The target was a SAUR family protein from flowering plants (Mesangiospermae), and the sequence used may represent a single domain of it. The binder was an antibody Fv, with residues numbered sequentially along VH and VL.

Target sequence: MAKKVKAEERRRRAPKGHFVVYVGNEMKRFVIPTYFLKIPIFQQLLDEAAEEYGYNYQLGILLPCNESSFINLIAFLKKHY

Starting design: VH: QVQLQESGPGLVKPSETLSLTCTVSGFSDGVHGYHWVRQAPGKGLEWLGVINFIRITIYNTPFTSRLTISVDTSKNQFSLKLSSVTAADTAVYYCARDNLFPIVHWGQGTLVTVSS VL: EIVLTQSPDFQSVTPKEKVTITCRASQSIGRNLHWYQQKPDQSPKLLIKHARRLLSGIPSRFSGSGSGTDFTLTINSLEAEDAATYYCQQNSNDIQTFGQGTKLEIK

Folding the sequences together gives this model.
């Protein structure tokens, strides 16, 4: 697991059908399926990020939630969508 | 539009279990955490714990052995049980709900006194 | 555990003056710092989320700043209705904590 995470982080770009977000005060990198962009609760999260950060950050999309909460949200969305 | 209401006994004897229920009205369904926070008279806010939308509970460290938070979705309720209470557990108890981020909605609070 | 230390504990303030309240975290919490106002005999009310974002309906005289460990709540031109206790709160990790509170009273 750790070796695959390092390889993904080195690439900086997501696989086809995915995009990258950064979460928490450690700015942990997550690779997210693009279909999440159509899910209302994830859109709300992106709207909050735009209000906080303006999408102008050098590293891409920064989300205003902690890592644990984000992991729980992603697991929920993958299970129900 | 969402409202939270605490209910339960206002007086509990030492060594017994403090038991409270929070009824959530005006909204259901969503990714929310349900929290208990207390405030001793003249003191600050103390976070007790949360139960999240996938039923994971997280308790503040001093309470891990005494606190239980549970949910009954059929009644739109979540509950607090705090065992082995002492006078130090006298406080106003708030139930609260987050909107995926920080706590936003609060109940009115209910005073629980621990006394013989 | 992440400890939040507020300063001052208590301040007697004059209307129309600028008031500054600080919150210091025992470790970095990014912008996962939120400010609540609690008036006597009322439930807490969220004023500012994510260190700087003022909630809708909150007067523009309130502002927040900071990131990491040092955070500030500012009230520009204090009004009498701002007499309350203010709490910072963090949700950077699973266990959430509040600061001890800062009580503001009108002179």
């Amino acid at each position: 697991m750790a070796k695959k995470v390092k390889a993904e982080e080195r690439r900086r770009r997501a696989p086809k059908g995915h995009f990258v977000v950064y979460v928490g005060n450690e700015m942990k990198r997550f690779v997210i399926p693009t279909y999440f962009l159509k899910i209302p609760i994830f859109q709300q999260l992106l709207d909050e990020a735009a209000e906080e950060y303006g999408y102008n950050y050098q590293l891409g999309i920064l989300l205003p939630c902690n890592e644990s909460s984000f992991i729980n949200l992603i697991a929920f969305l993958k299970k129900h969508y | 539009q969402v409202q939270l209401q605490e209910s339960g006994p206002g007086l509990v004897k030492p060594s017994e279990t403090l038991s409270l229920t929070c009824t959530v009205s005006g909204f259901s369904d969503g990714v929310h955490g349900y929290h208990w926070v207390r405030q001793a008279p003249g003191k600050g806010l103390e976070w007790l714990g949360v139960i999240n939308f996938i039923r994971i509970t997280i308790y503040n460290t001093p309470f891990t052995s005494r606190l239980t938070i549970s949910v009954d979705t059929s009644k739109n309720q979540f509950s607090l049980k705090l065992s082995s209470v002492t006078a130090a557990d006298t406080a106003v108890y708030y139930c609260a709900r987050d909107n995926l981020f920080p706590i936003v909605h609060w109940g009115q609070g209910t005073l629980v006194t621990v006394s013989s | 555990e992440i400890v939040l230390t507020q300063s001052p504990d208590f301040q007697s303030v004059t209307p129309k003056e600028k008031v500054t309240i600080t919150c210091r975290a025992s470790q970095s919490i990014g912008r996962n710092l939120h400010w609540y106002q609690q008036k006597p005999d009322q439930s807490p009310k969220l004023l500012i989320k994510h260190a700087r974002r003022l909630l809708s309906g909150i007067p523009s005289r309130f502002s927040g700043s900071g990131s990491g460990t040092d955070f500030t709540l500012t009230i520009n031109s204090l009004e009498a209705e701002d007499a309350a206790t203010y709490y910072c709160q963090q949700n950077s990790n699973d266990i959430q904590t509040f600061g001890q509170g800062t009580k503001l009273e009108i002179k």

The site on the target combined two helical stretches, I41 to Y53 and S68 to F76, with the loop residues G24, N25, P64, C65 and N66. It offered hydrophobic side chains, including I41, L45, L73 and F76, and an acidic patch formed by E48, E51 and E52. All structures and changes in binding were computed, not measured. Each variant was compared with the best design at that point, termed the parent sequence.

## VL N32->F

Relative to the starting design, VL N32->F was predicted to improve binding. In CDR-L1, the asparagine had only grazed target N25, P64 and N66, whereas phenylalanine packed against these residues and also G24 and C65. A flat, nonpolar ring suits proline and exposed loop backbone, and this fit probably outweighed the contacts lost between VH V31 and target F76 and between VH F53 and target N72. The replacement was carried forward.

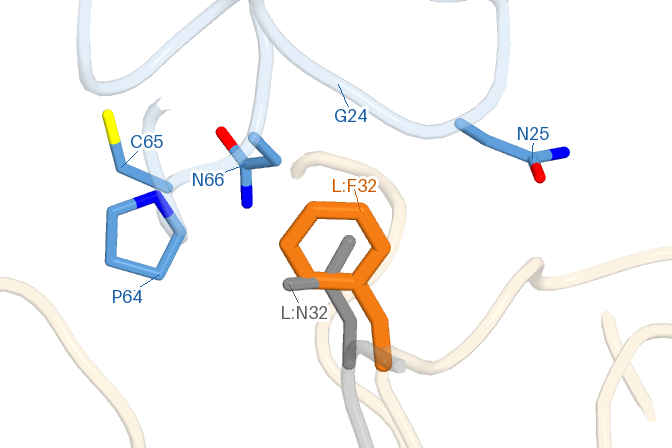
VL N32->F, with the old side chain in gray, the new one in orange, and target G24, N25, P64, C65 and N66 in blue. Only one of the repeated predictions is pictured each time, with dashes for its possible hydrogen bonds; the text counts only contacts that most of the models share.

## VL S92->N

For VL S92->N, the computed verdict was neutral for binding. This CDR-L3 position stayed peripheral, with serine brushing target N66 and asparagine brushing N25 as well. VL S28 gained a hydrogen bond to target N25, while packing was lost between VH F101 and target C65 and between VL R53 and target E52. The parent sequence was retained.

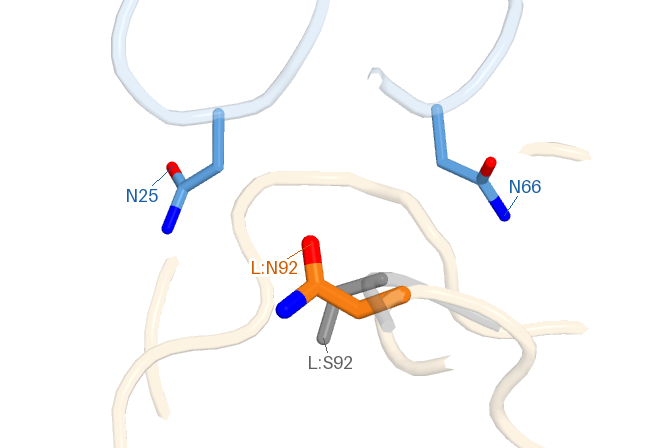
VL S92->N beside target N25 and N66.

## VL S92->N and N93->K

With VL S92->N and N93->K together, modelled binding improved, and both were kept. Neither CDR-L3 residue made more than marginal contact, and lysine, like the asparagine before it, only skimmed target N66. The added hydrogen bond from VL S28 to target N25 had also appeared with S92->N alone. The comparison therefore implicated N93->K, by itself or with its neighbor, although the contacts did not explain the gain.

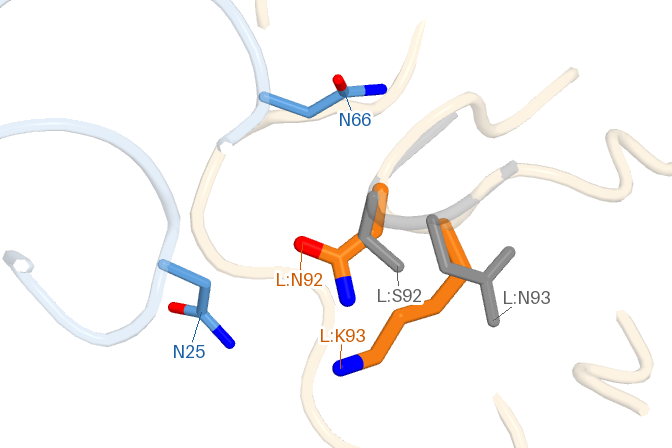
VL S92->N and N93->K with target N25 and N66.

## VL F32->L

VL F32->L merited attention because it was predicted to impair binding. Leucine still lay against target C65 and N66 but gave up G24, N25 and P64, and VH F101 also lost target P64. A new hydrogen bond from VL R31 to the backbone of target E52 apparently did not compensate. Hydrophobicity without the breadth of a ring seemed insufficient, and phenylalanine stayed.

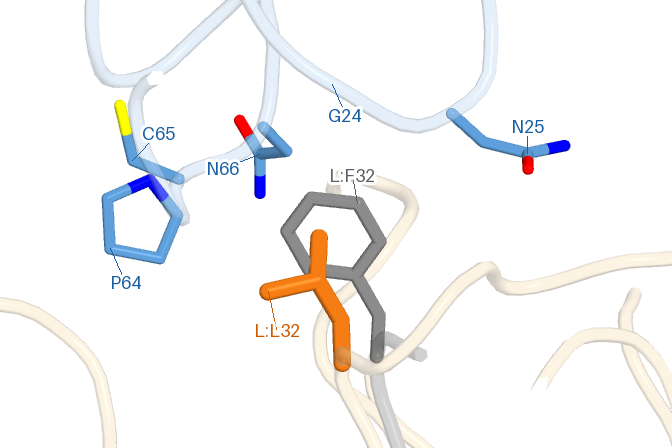
VL F32->L among target G24, N25, P64, C65 and N66.

## VL R31->N and F32->I

In terms of predicted binding, VL R31->N with F32->I made the binder far inferior to the parent sequence. The CDR-L1 arginine had formed a salt bridge with target E52 and rested against Y53, both of which the shorter, neutral asparagine scarcely reached. Isoleucine covered only target P64 and C65, and VL R53 lost its hydrogen bond to the backbone of target E51. Either replacement could have contributed, and neither was kept.

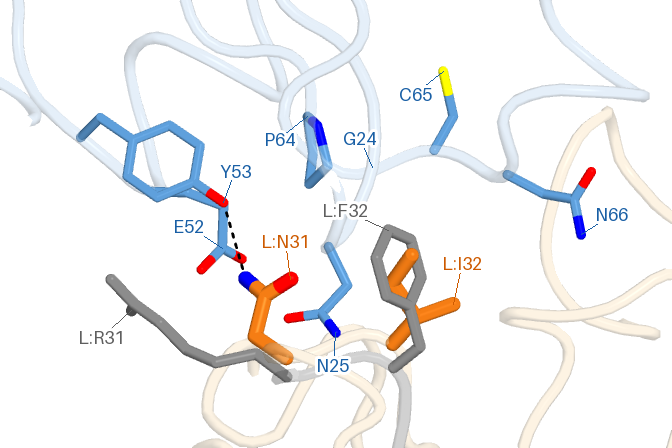
VL R31->N and F32->I with target G24, N25, E52, Y53 and P64 to N66.

## VH G33->S and I54->L

The computed effect of VH G33->S with I54->L was to strengthen binding. Position 33 in CDR-H1 had no lasting target contact before or after, and leucine in CDR-H2 met target N72 and F76 as isoleucine had. The differences lay elsewhere: VH L100 gained packing against target Q44, VH F101 exchanged target E48 and P64 for S69, and VL R53 lost its bond to the backbone of target E51. This suggested an indirect adjustment of CDR-H3 that could not be assigned to either replacement. Both entered the parent sequence.

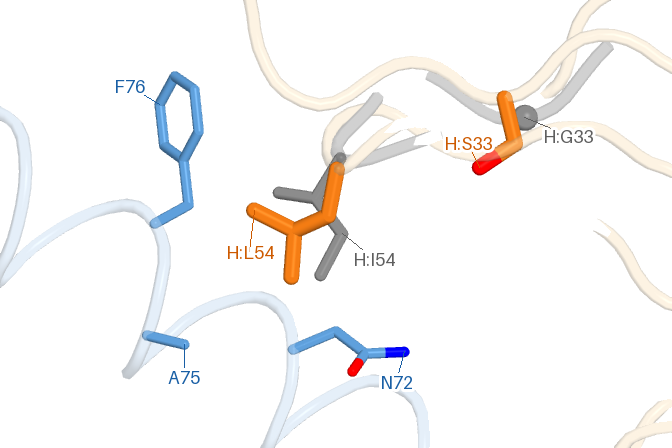
VH G33->S and I54->L with target N72, A75 and F76.

## VL F32->T

VL F32->T was modelled as strongly destabilizing for binding and was discarded. Where phenylalanine had spanned both target loops, the small, polar threonine held no stable contact, presumably for lack of reach. The salt bridge between VL R53 and target E52 also disappeared.

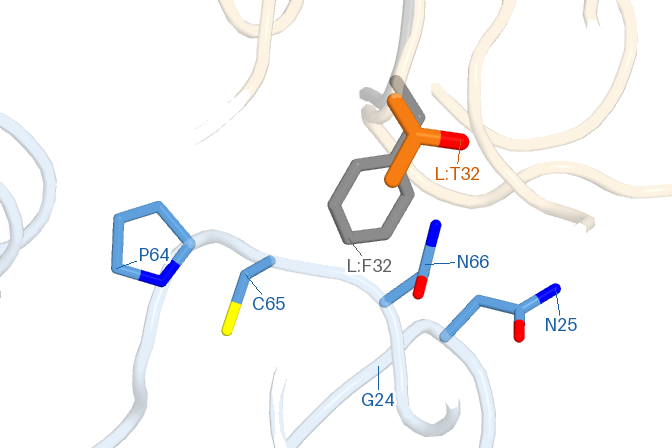
VL F32->T with target G24, N25, P64, C65 and N66.

## VH P102->I

With VH P102->I, predicted binding improved. Neither residue at this CDR-H3 position engaged the target consistently, but the adjacent VH F101 gained packing against target L73, while VL F32 lost target N66. Proline restricts backbone geometry, so its removal may have let VH F101 settle against the hydrophobic face of the helix. This variant became the parent sequence.

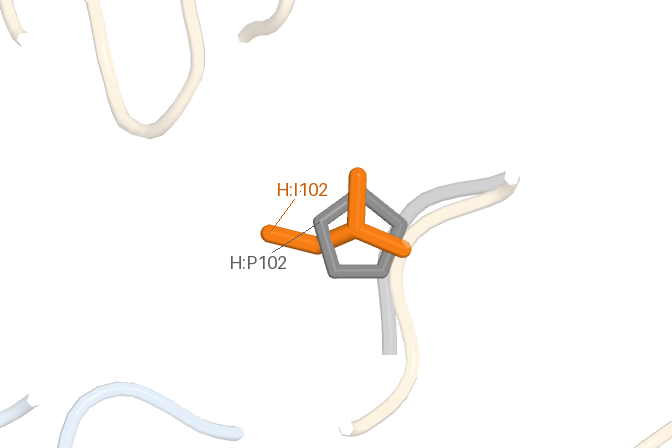
VH P102->I, with no target residue near enough to be drawn.

## VL S28->T

VL S28->T was of interest because it left computed binding about where it was. This CDR-L1 residue kept its backbone hydrogen bond to target N25 and lost the one from its side chain, which suggested that the latter contributed little. Serine was retained.

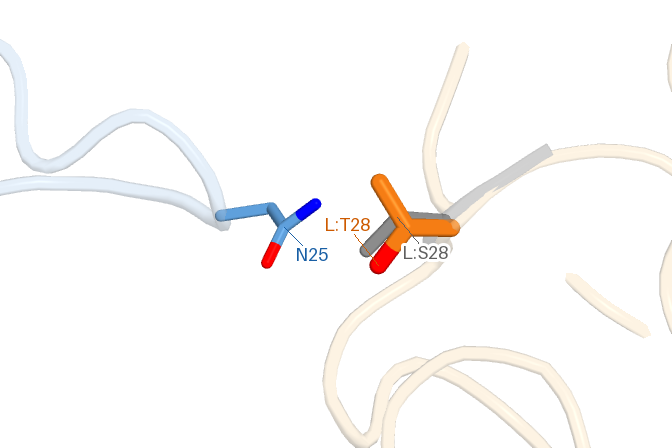
VL S28->T beside target N25.

## VH F101->L and VL G30->Y

VH F101->L with VL G30->Y was expected to make a far poorer binder than the parent sequence. Previously, the phenylalanine had packed against target C65, S69 and L73, and the backbone of the CDR-L1 glycine had hydrogen-bonded to target N25. The variant could not be placed reliably on the target, so its contacts were unknown. Loss of the ring and crowding at the glycine position were both plausible causes, and the pair was rejected.

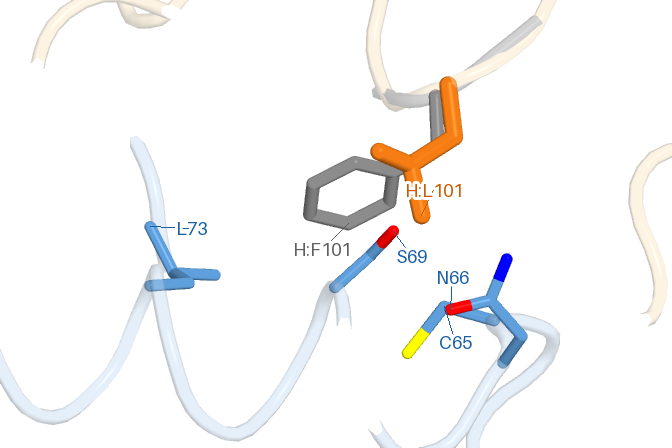
VH F101->L with target C65, N66, S69 and L73.

## VL F32->W

Relative to the parent sequence, VL F32->W reduced predicted binding. Tryptophan preserved packing against target G24, P64 and C65 and hydrogen-bonded to N25, while VL N92 gained bonds to target N25 and N66. However, VL S28 and G30 lost their hydrogen bonds to target N25. The larger ring appeared to disturb the hold of CDR-L1 on that residue, and it was not adopted.

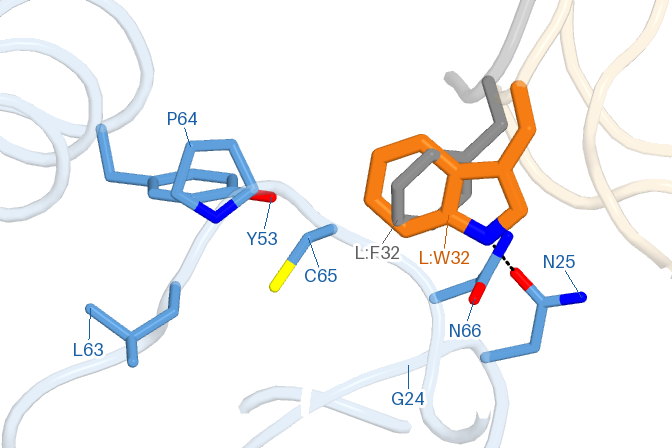
VL F32->W among target G24, N25, Y53 and L63 to N66.

## VH L54->M

For VH L54->M, the prediction was neutral for binding. Methionine maintained the packing against target N72 and F76 and extended to A75. The cost of ordering a more flexible side chain may have offset that addition, and leucine remained.

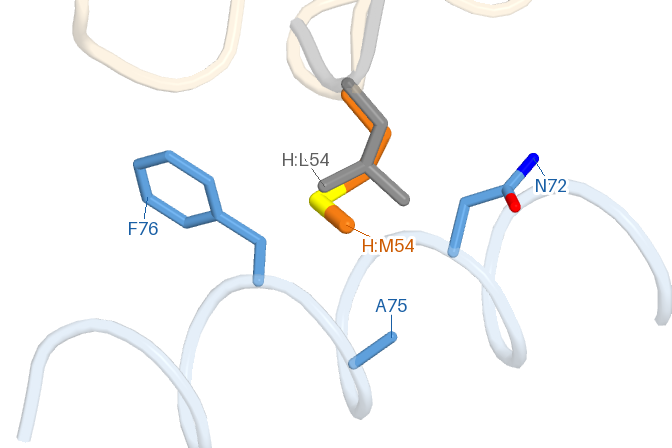
VH L54->M beside target N72, A75 and F76.

## VL F32->E

With VL F32->E, modelled binding worsened. Glutamate made only glancing contact with target P64 and C65, where the ring had covered these together with G24 and N25. A carboxylate is costly to remove from water, and these residues offered no positive charge in return, which probably added to the penalty. The parent sequence stood.

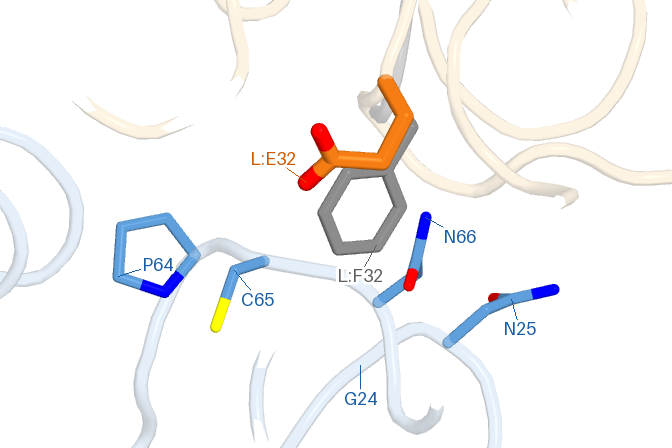
VL F32->E with target G24, N25, P64, C65 and N66.

## VH F101->R

VH F101->R was instructive because it severely impaired predicted binding. Arginine hydrogen-bonded to target N66 and S69 and lay along N66, but abandoned the ring's packing against C65, S69 and L73. VH V31 also lost target L73 and F76, and VH F53 lost target N72. New contacts from VH I56, VL R53 and VL D94 did not rescue the variant, which was set aside. Polar bonds seemed a poor substitute for nonpolar packing on this helix.

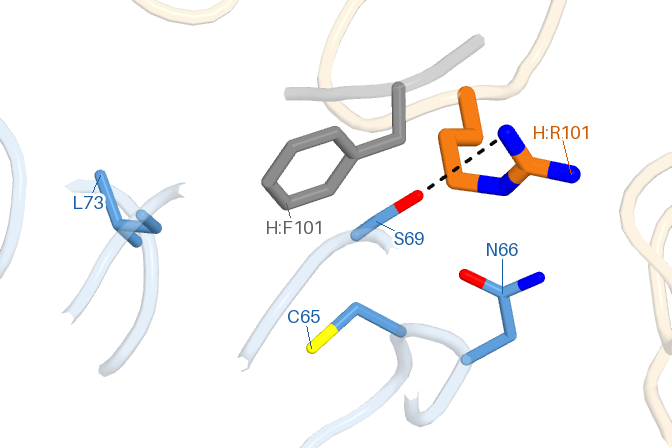
VH F101->R with target C65, N66, S69 and L73.

## VH L54->N and VL N92->Q

VH L54->N with VL N92->Q left the binder on par with the parent sequence in computed binding. The new asparagine traded packing against target N72 and F76 for hydrogen bonds to the backbone and side chain of N72, which also gained a bond from VH N52. The glutamine rested against target N25 and bonded through its own backbone to N66. These gains may have balanced the lost packing, but the effects were not separable, and neither replacement was kept.

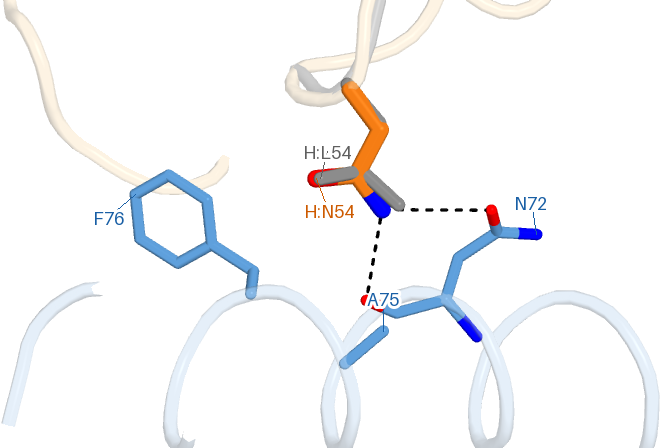
VH L54->N beside target N72, A75 and F76.

## VH I56->K

VH I56->K did essentially nothing to predicted binding. Both side chains at this CDR-H2 position only grazed target N72, consistent with a rim location where a charge could remain solvated. The parent sequence was unchanged.

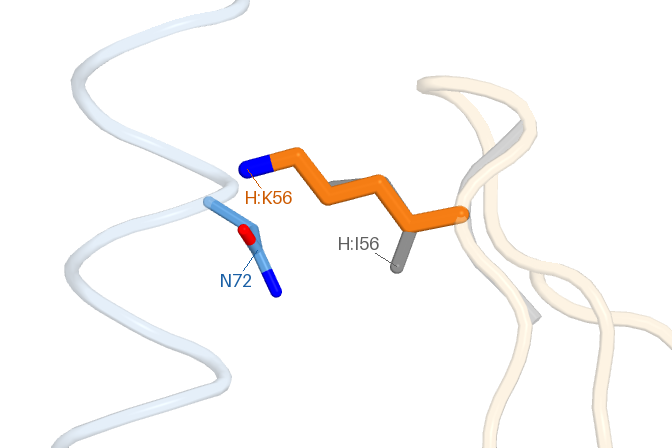
VH I56->K near target N72.

## VH F101->W and VL R53->Y

For VH F101->W with VL R53->Y, the computed verdict was destabilizing for binding. Tryptophan kept the contacts with target C65, S69 and L73 and added L45. In CDR-L2, tyrosine packed against and hydrogen-bonded to target E51, but could not reproduce the arginine's salt bridges with E48 and E52. Lost charge pairing was a plausible cause, although a cost from the bulkier tryptophan could not be excluded. Both were dropped.

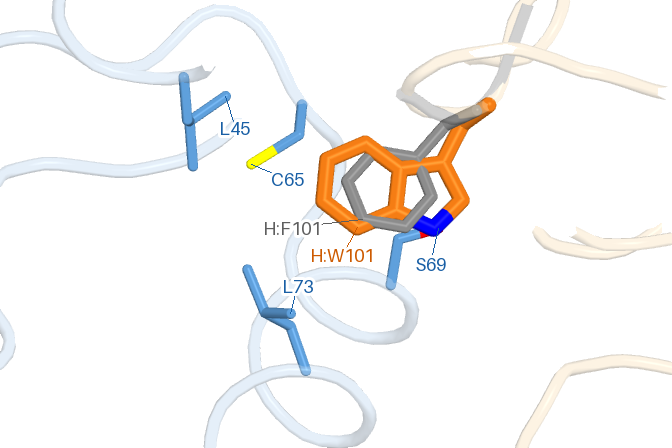
VH F101->W with target L45, C65, S69 and L73.

## VL K93->H

With VL K93->H, modelled binding held. Histidine, like lysine, only skimmed target N66, and VL N92 gained a backbone hydrogen bond to that residue. A full positive charge thus seemed unnecessary here, but with no clear gain, lysine was retained.

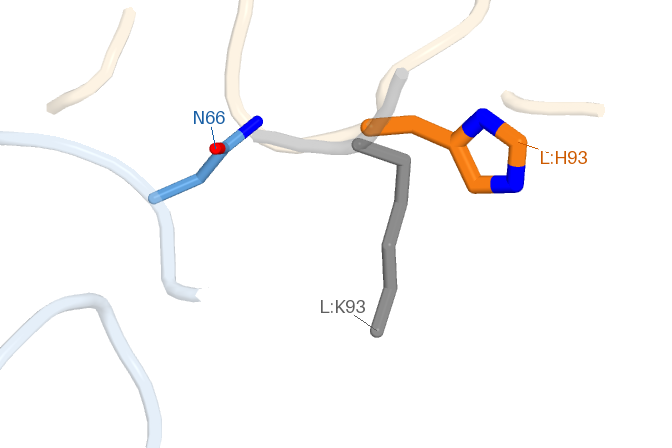
VL K93->H near target N66.

## The final design and the preferences of the target

The best design was the variant that introduced VH P102->I, which also carried VH G33->S and I54->L and VL N32->F, S92->N and N93->K. It was predicted to bind far better than the starting design, and its interface was modelled with confidence.

Final design: VH: QVQLQESGPGLVKPSETLSLTCTVSGFSDGVHSYHWVRQAPGKGLEWLGVINFLRITIYNTPFTSRLTISVDTSKNQFSLKLSSVTAADTAVYYCARDNLFIIVHWGQGTLVTVSS VL: EIVLTQSPDFQSVTPKEKVTITCRASQSIGRFLHWYQQKPDQSPKLLIKHARRLLSGIPSRFSGSGSGTDFTLTINSLEAEDAATYYCQQNNKDIQTFGQGTKLEIK

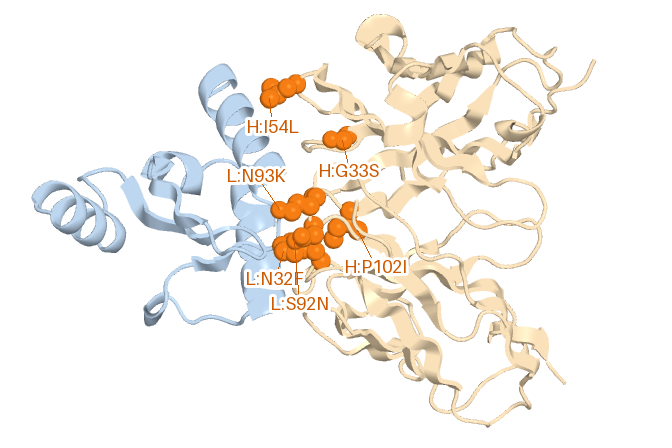
The final complex, with the target in pale blue, the binder in pale orange and the side chains that differ from the start as orange spheres.

The predictions most clearly favored phenylalanine at VL 32, lying across target G24, N25, P64 and C65. Aliphatic, small polar and acidic residues fared worse there, as did the larger tryptophan. They also favored phenylalanine at VH 101, against target C65, S69 and L73, although only arginine was tested there in isolation. Around it, VH V31, F53, L54 and L100 covered the helical surface that included target I41, L73 and F76.

The acidic patch of the target was met by VL K49, H50, R52 and R53. Variants lacking VL R31 or R53 did worse, which supported keeping basic side chains there, though each carried a second replacement. Hydrogen bonds from VL S28 and G30 to target N25, VL N91 to target N66 and VL D94 to target S68 completed the interface.

The replacements tried at VH 54 and 56 and VL 28, 92 and 93 were tolerated, and isoleucine was preferred to proline at VH 102 despite making no steady contact. Overall, the predictions favored keeping both phenylalanines, and avoiding charge at their positions, disruption of the backbone bonds to target N25, and loss of the basic residues facing the target's glutamates.